# Side-chain swaps in a nanobody against an Rrf2 family protein

The target was an Rrf2 family protein from Aureibacillus halotolerans.

Target sequence: MTTQRTEQIGPSKFRAAVHALAFLANRGTVVSSATLAAHIQSHATFLRRVMSALTQAGLVEAREGRDGGYLLKVPAHLITLADVHLALEPPHECEEHIGHLPSKACEQVVHDLDEQIIEVLKKTQVTVLDTLQMYTLEDLMTQG

Starting nanobody, numbered sequentially along its chain: EVQLVESGGGLVQAGGSLRLSCVASGITDSNRLLAWYRQPPGNERDWVATIRGERTAYADSVKGRFTVSRDNAKNTLYLQMNSLEPEDTATYYCWDFRNRIWGQGTLVTVSS

The two are predicted to dock like this:
């Protein structure tokens, strides 16, 4: 009898983030974490991690105190789904963003097959971002 | 490598105008989400304006006075600030949402 609807839509962090941002955009004011968690039917700990990522990316402001919560900092018509994806999955693998020296986690590829696998995975990520860039948060919210 | 360099800050009297620039080296995407923030002395950074292509958004405190724009040929983000008030005194930063990088900041001081 248990439904699987939320887990079948995609990565649960991405879905939760889009729902949270849409709710913030519709309210237009600071929304408590309790209200937000209730709306997206999410555990407080999971929501806090999602909202922390959105805050660090600059899409949301976290306000402290008794009347605190979250406020949308970037209007829905300027946020693409690619922005949300990148906020939750920042680029930090073997790219130059970690400096001029490769880290231990970015060890040299030792086999030709590994190079081919990495190339395919990079191409996949580019395609995902290209698709997600075509949609804004407002597009998903508006029934036009 | 993406780098953001702000310039154009300085001392200006209330009611005056100032234009800030942010050179966004390494950003070739004309539709990149970019923003201006400011940090008043002793306070946290506050959002000022955001731009993606021709779409813009502004904090309520600056609407009608500030205009954000971008010159793709020069890879430069601008913030035109008119009708400046002492409360606009801050270090102004540009921000690239994709790479999560800040510029070094440029100080604007508005005297009464």
């Amino acid at each position: 009898m248990t439904t699987q609807r939320t887990e079948q839509i995609g990565p649960s962090k991405f879905r939760a983030a889009v729902h949270a941002l849409a709710f913030l955009a519709n309210r237009g004011t600071v929304v408590s974490s309790a209200t937000l968690a209730a709306h997206i039917q999410s555990h407080a700990t999971f929501l806090r991690r999602v909202m922390s990522a959105l805050t660090q990316a600059g899409l949301v402001e976290a306000r402290e105190g008794r009347d605190g919560g979250y406020l949308l900092k970037v209007p829905a018509h300027l946020i693409t789904l690619a922005d949300v994806h990148l906020a939750l999955e920042p680029p930090h693998e073997c790219e130059e963003h970690i400096g001029h020296l490769p880290s231990k986690a970015c060890e040299q590829v030792v086999h030709d097959l590994d190079e081919q696998i990495i190339e395919v995975l990079k191409k996949t990520q580019v395609t995902v971002l290209d698709t997600l860039q075509m949609y804004t948060l407002e597009d998903l919210m508006t029934q036009g | 490598e993406v780098q953001l360099v702000e310039s154009g800050g300085g001392l200006v009297q209330a009611g005056g105008s100032l234009r800030l620039s942010c050179v966004a080296s390494g950003i070739t995407d004309s539709n990149r989400l970019l923003a201006w923030y400011r940090q008043p002395p002793g306070n946290e950074r506050d959002w000022v304006a955001t731009i993606r292509g021709e779409r813009t958004a502004y904090a309520d405190s600056v609407k009608g006075r500030f205009t954000v724009s971008r010159d793709n040929a020069k890879n430069t983000l601008y913030l035109q600030m008119n009708s400046l008030e002492p409360e606009d005194t801050a270090t102004y930063y540009c921000w690239d949402f994709r790479n999560r990088i800040w510029g070094q900041g440029t100080l604007v001081t508005v005297s009464s």

All structures and binding outcomes described here were predicted by computation rather than measured.

## 1. Arg52→Tyr and Arg100→Asn

The candidate with Arg52→Tyr and Arg100→Asn was predicted to be a weaker hit than the starting nanobody, which remained the template, meaning the best design so far.

In the binder's CDR2 loop, Arg52 had formed a salt bridge with target Asp83, hydrogen-bonded to the Leu78 backbone and rested against Thr80. In CDR3, Arg100 had lain against target Ala57 and Pro90 and hydrogen-bonded to the Ala87 backbone. With both positive charges gone, the candidate could not be placed reliably on the target. Neither swap could be blamed individually.

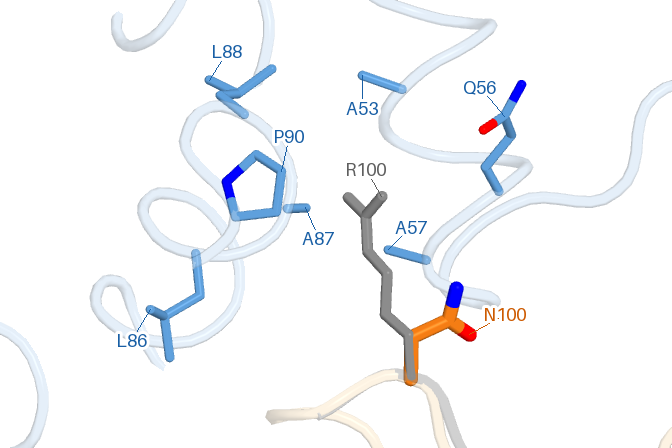
Arg100→Asn is overlaid on the template's pose near target Ala57, Ala87 and Pro90, with the old side chain gray, the new one orange and target residues blue. These views use one predicted model apiece and draw its polar contacts as dashes; the text follows the consensus of the predictions, so the two can differ.

## 2. Arg52→Lys

Arg52→Lys was computed to be unfavorable for binding, and the template was kept.

No dependable pose emerged, although lysine preserved the positive charge. Arginine's broad guanidinium group can donate hydrogen bonds in several directions, so it probably bridged target Asp83 and the Leu78 backbone in a way that lysine's single amine could not.

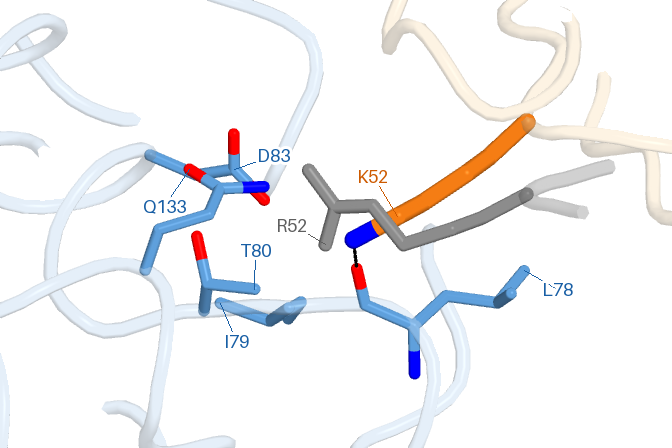
Arg52→Lys is shown with target Leu78, Thr80 and Asp83.

## 3. Leu33→Ala

Leu33→Ala, in CDR1, was expected to render the nanobody less potent at binding than the template, and it was dropped.

Leu33 had only grazed target Leu59, Val74, Leu78 and Asp83, yet the alanine candidate's placement was uncertain. Shortening the side chain may have left a gap over this largely hydrophobic patch.

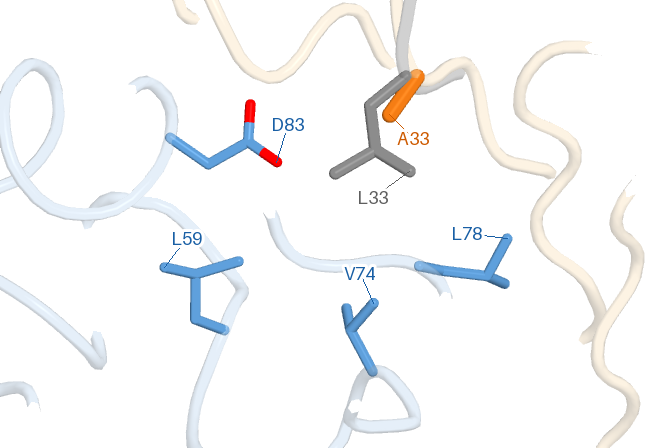
Leu33→Ala is overlaid on the template's pose beside target Leu59, Val74, Leu78 and Asp83.

## 4. Leu33→Lys

Swapped into the template, Leu33→Lys impaired predicted binding and was set aside.

Lysine offered length, and a charge that might have paired with target Asp83, but gave no trustworthy pose. Together with the alanine result, this suggested that the position needed nonpolar bulk beside target Leu59, Val74 and Leu78.

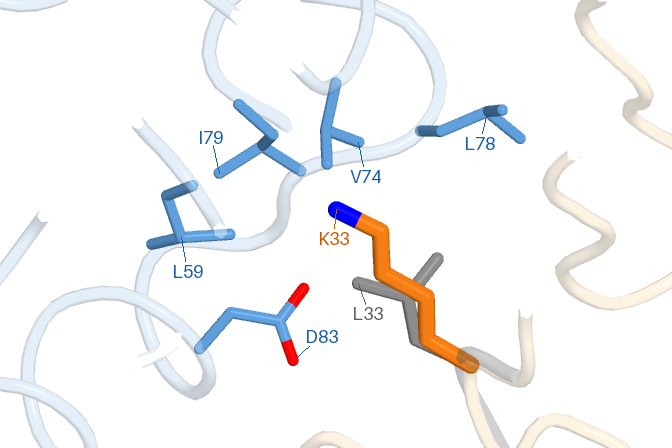
Leu33→Lys is overlaid on the template's pose among target Leu59, Val74, Leu78 and Asp83.

## 5. Arg55→Lys

The modelled effect of Arg55→Lys was improved target engagement, and this candidate became the template.

In CDR2, Arg55 had hydrogen-bonded to the backbone of target His77 and leaned on Leu78. Lysine kept the Leu78 contact but lost the hydrogen bond, so the contacts did not explain the gain. The same conservative swap had hurt at binder position 52, which showed how much its setting mattered.

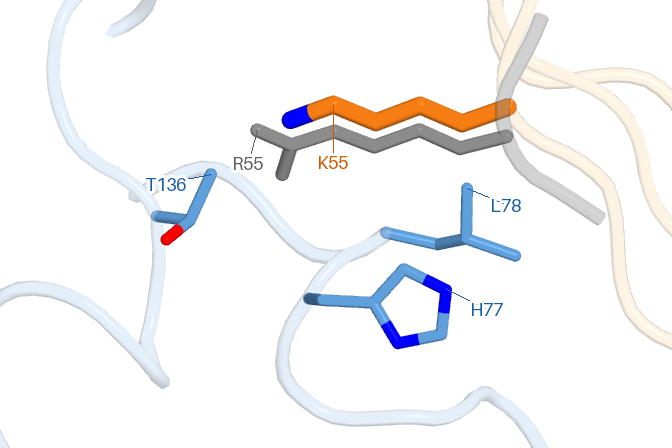
Arg55→Lys is shown with target His77, Leu78 and Thr136.

## 6. Lys55→Asp and Thr56→Gly

When Lys55→Asp and Thr56→Gly were introduced into the template, predicted binding improved, and both were carried forward.

Asp55 stayed against target Leu78 and added a hydrogen bond to His77, a plausible partner for a carboxylate. Binder Thr56 had brushed His77 and Leu78, whereas glycine brushed only Leu78. Elsewhere, binder Leu33 settled against target Val74.

Position 55 evidently did not require a positive charge. The new hydrogen bond may have helped, or glycine may have relaxed the loop, but their shares could not be separated.

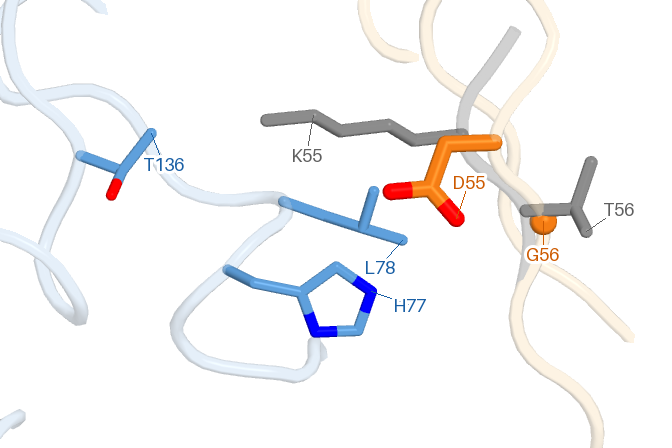
Lys55→Asp and Thr56→Gly are shown with target His77, Leu78 and Thr136.

## 7. Arg100→Met

The candidate with Arg100→Met was predicted to be a far weaker hit than the template and was discarded.

In this template, Arg100 had lain along target Gln56 and Ala57, hydrogen-bonding to Gln56 and the Ala87 backbone. Methionine is also long and flexible, but its side chain has neither charge nor hydrogen-bond donors, and no convincing pose was found. Arginine's polar tip therefore seemed important.

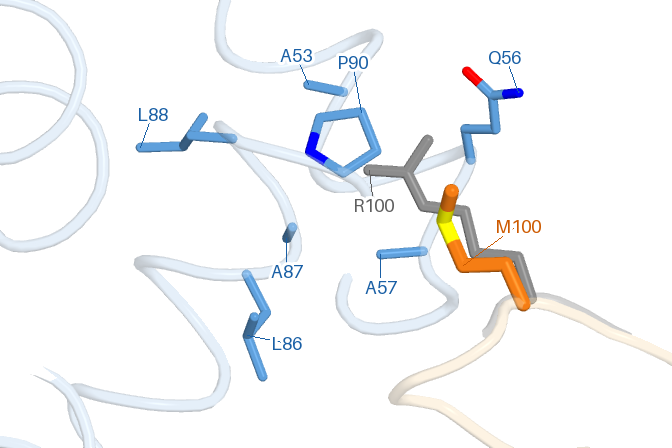
Arg100→Met is shown with target Gln56, Ala57, Ala87 and Pro90.

## 8. Phe97→Val

Phe97→Val was computed to be strongly unfavorable for binding, so the template stood.

This CDR3 ring had covered target Gly58, Leu59 and Val74, and with valine the binding mode was unresolved. Glycine leaves its backbone accessible to a flat ring. Valine, though hydrophobic, was probably too short to cover that surface.

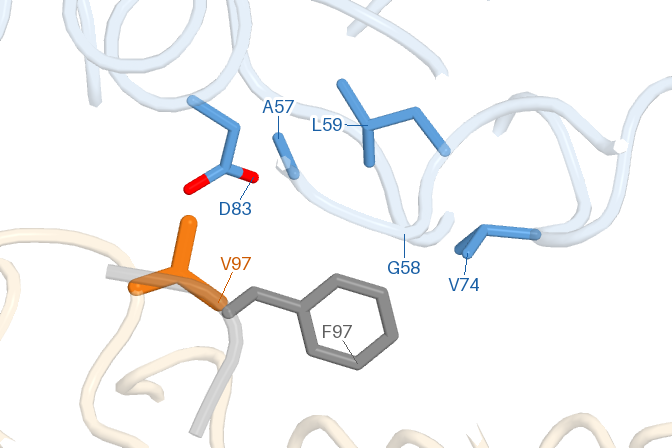
Phe97→Val is shown with target Gly58, Leu59 and Val74.

## 9. Arg98→Lys and Arg100→Asn

Arg98→Lys with Arg100→Asn was expected to leave the nanobody far less potent at binding than the template, and neither was kept.

In CDR3, Arg98 had rested on target Leu86, while Arg100 had engaged Gln56, Ala57 and the Ala87 backbone. The candidate had no reliable placement. Given the methionine result, losing Arg100 might have accounted for the decline, leaving the cost of Arg98→Lys unknown.

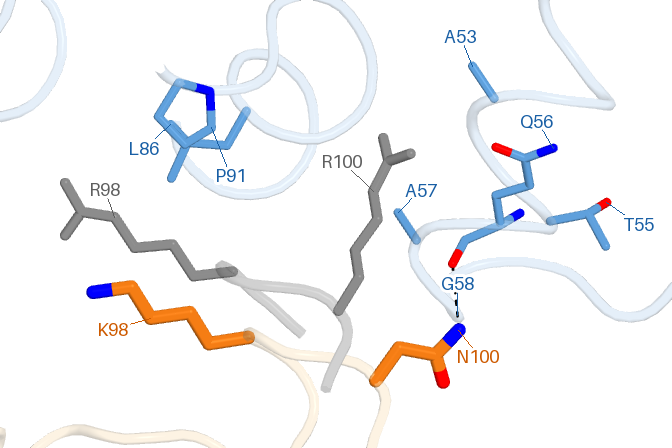
Arg98→Lys and Arg100→Asn are shown with target Gln56, Ala57, Leu86 and Pro91.

## 10. Phe97→Tyr and Asn99→Gly

Swapped into the template, Phe97→Tyr and Asn99→Gly boosted predicted binding, and both were retained.

Tyrosine covered target Gly58, Leu59 and Val74 as phenylalanine had, with no new hydrogen bond evident. Binder position 99 made no lasting target contact before or after, and binder Leu33 lost its packing against Val74. The contacts thus offered no clear explanation. Glycine might have eased the CDR3 conformation, but neither swap was tested alone.

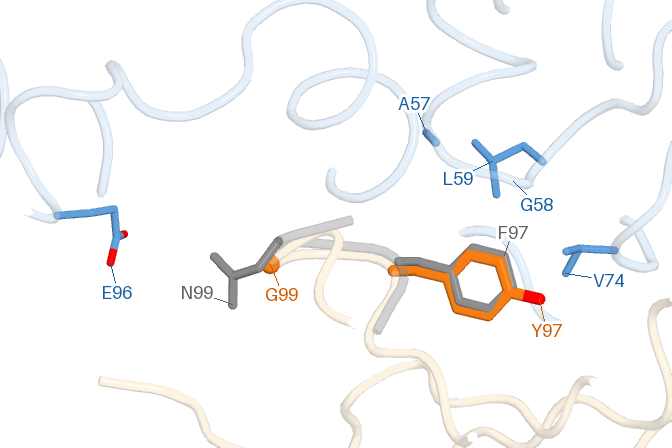
Phe97→Tyr and Asn99→Gly are shown with target Gly58, Leu59, Val74 and Glu96.

## 11. Ala57→Gly

With the binder's Ala57→Gly swap, modelled target engagement improved, and the candidate became the template.

This CDR2 alanine had pressed against target Pro75, whereas glycine only skimmed Pro75 and Leu78. Other contacts shifted: binder Trp47 and Thr50 now met target Val74, while Tyr97 no longer did, and binder Trp95 gained a hydrogen bond to the backbone of the target's own Ala57. Removing a methyl group may have let the nanobody seat itself better, trading a local contact for a broader fit.

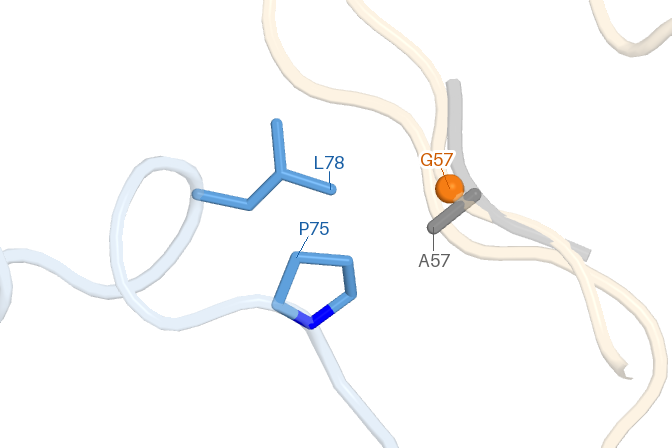
Binder Ala57→Gly is shown with target Pro75 and Leu78.

## 12. Arg52→Lys and Arg100→Trp

When Arg52→Lys and Arg100→Trp were introduced, predicted binding was greatly weakened, and the template stayed as it was.

Arg52 had held target Leu78, Thr80 and Asp83, and Arg100 had spanned Gln56, Ala57 and Pro90 while bonding to the Ala87 backbone. The replacements gave no credible pose. Lysine at 52 had already hurt alone, and a rigid tryptophan was probably a poor mimic of arginine's reach and charge.

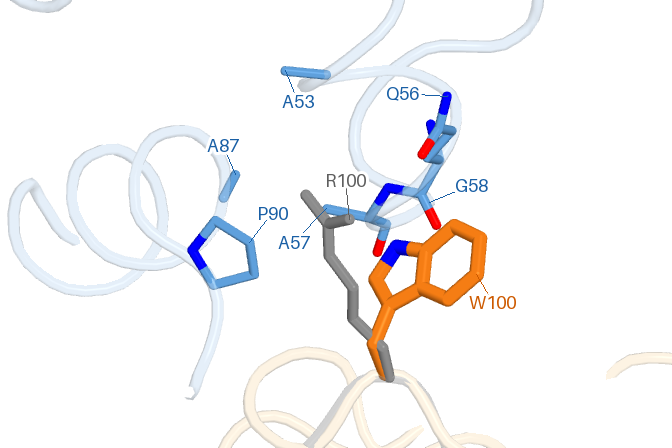
Arg100→Trp is overlaid on the template's pose near target Gln56, Ala57, Ala87 and Pro90.

## 13. Tyr97→Ser

The candidate with Tyr97→Ser was predicted to be a much weaker hit than the template and went no further.

Serine kept a hydroxyl but lacked the ring that had lain over target Gly58 and Leu59, and the complex could not be modelled with confidence. Like valine earlier, it pointed to a need for a large aromatic surface.

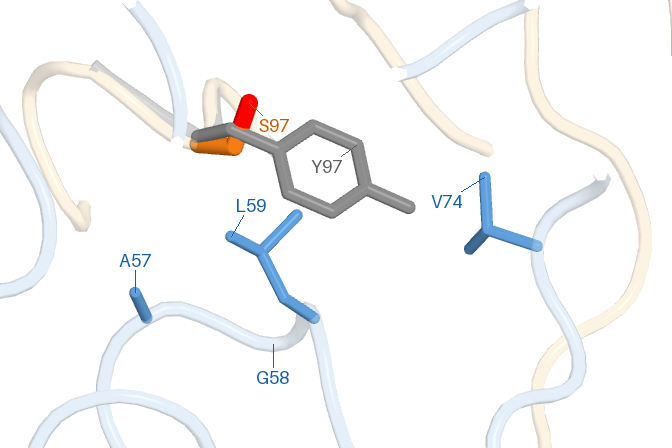
Tyr97→Ser is overlaid on the template's pose beside target Gly58, Leu59 and Val74.

## 14. Arg52→Thr and Arg100→His

Together, Arg52→Thr and Arg100→His were computed to be highly unfavorable for binding and were not adopted.

The nanobody took up a different pose. Thr52 made only glancing contact with target Val74, as did His100 with Glu89 and Glu95. The salt bridge to target Asp83 and the backbone hydrogen bonds to Leu78 and Ala87 were gone, consistent with the arginines having anchored the earlier orientation.

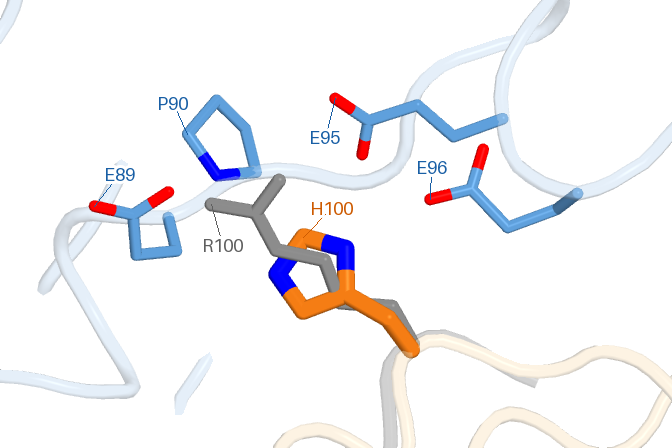
Arg100→His is shown near target Glu89, Pro90 and Glu95, with the template overlaid on the new pose.

## 15. Asp55→His and Tyr97→His

Asp55→His with Tyr97→His was expected to make the nanobody far less potent at binding, and the template was kept.

Asp55 had hydrogen-bonded to target His77 and touched Leu78, while Tyr97 had covered Gly58 and Leu59. The new pose was too uncertain to read. Histidine's smaller, more polar ring may have suited position 97 poorly, although the swap at 55 could also have contributed.

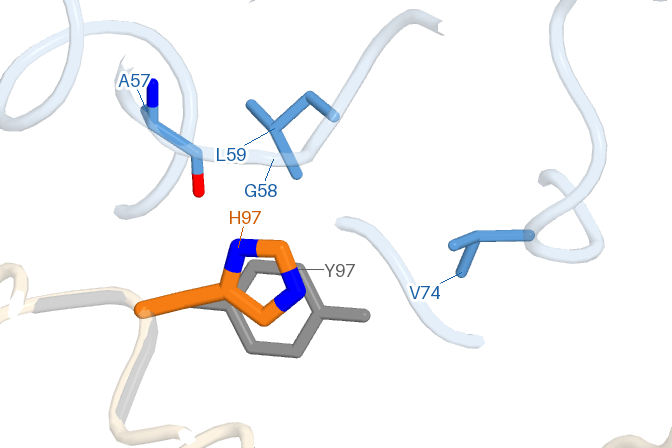
Tyr97→His is overlaid on the template's pose beside target Ala57, Gly58, Leu59 and Val74.

## The resulting design

Candidate 11 was the best overall, with a confidently modelled interface and far better predicted binding than the start. It carried Arg55→Asp, Thr56→Gly, Ala57→Gly, Phe97→Tyr and Asn99→Gly.

Final sequence: EVQLVESGGGLVQAGGSLRLSCVASGITDSNRLLAWYRQPPGNERDWVATIRGEDGGYADSVKGRFTVSRDNAKNTLYLQMNSLEPEDTATYYCWDYRGRIWGQGTLVTVSS

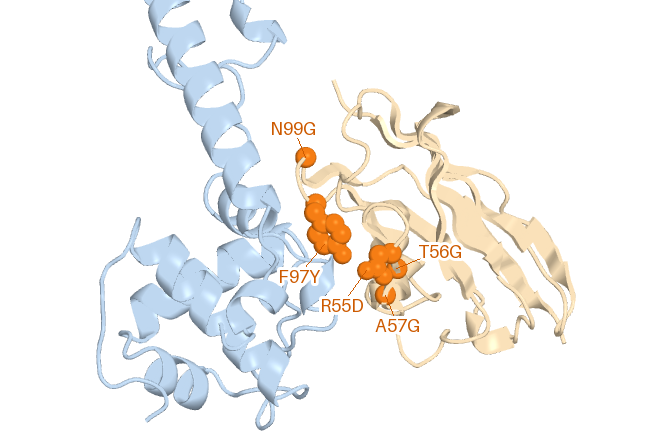
The whole final complex is shown with the target pale blue, the binder pale orange and the side chains that differ from the start as orange spheres.

## What this target wanted from a binder

The predictions favored arginine at binder position 52, facing target Asp83 and the Leu78 backbone, and at 100, reaching the Ala87 backbone. They also favored a phenylalanine or tyrosine ring at 97 over target Gly58 and Leu59, and leucine at 33 beside target Leu78.

In the final model, the binder's framework also contributed, with Tyr37 hydrogen-bonding to the target's Gly58 backbone and Trp47 lying against Lys73, Val74 and Pro75. Binder Thr50, Trp95 and Arg98 added further contacts, but none of these supporting positions was varied alone.

Predicted gains came from tuning around the anchors: lysine or aspartate at binder position 55, and glycine at 56, 57 and 99. Of the glycines, only that at 57 was tested in isolation. The predictions argued against replacing Arg52, even with lysine, or Arg100, against valine, serine and possibly histidine at 97, and against shrinking or charging Leu33.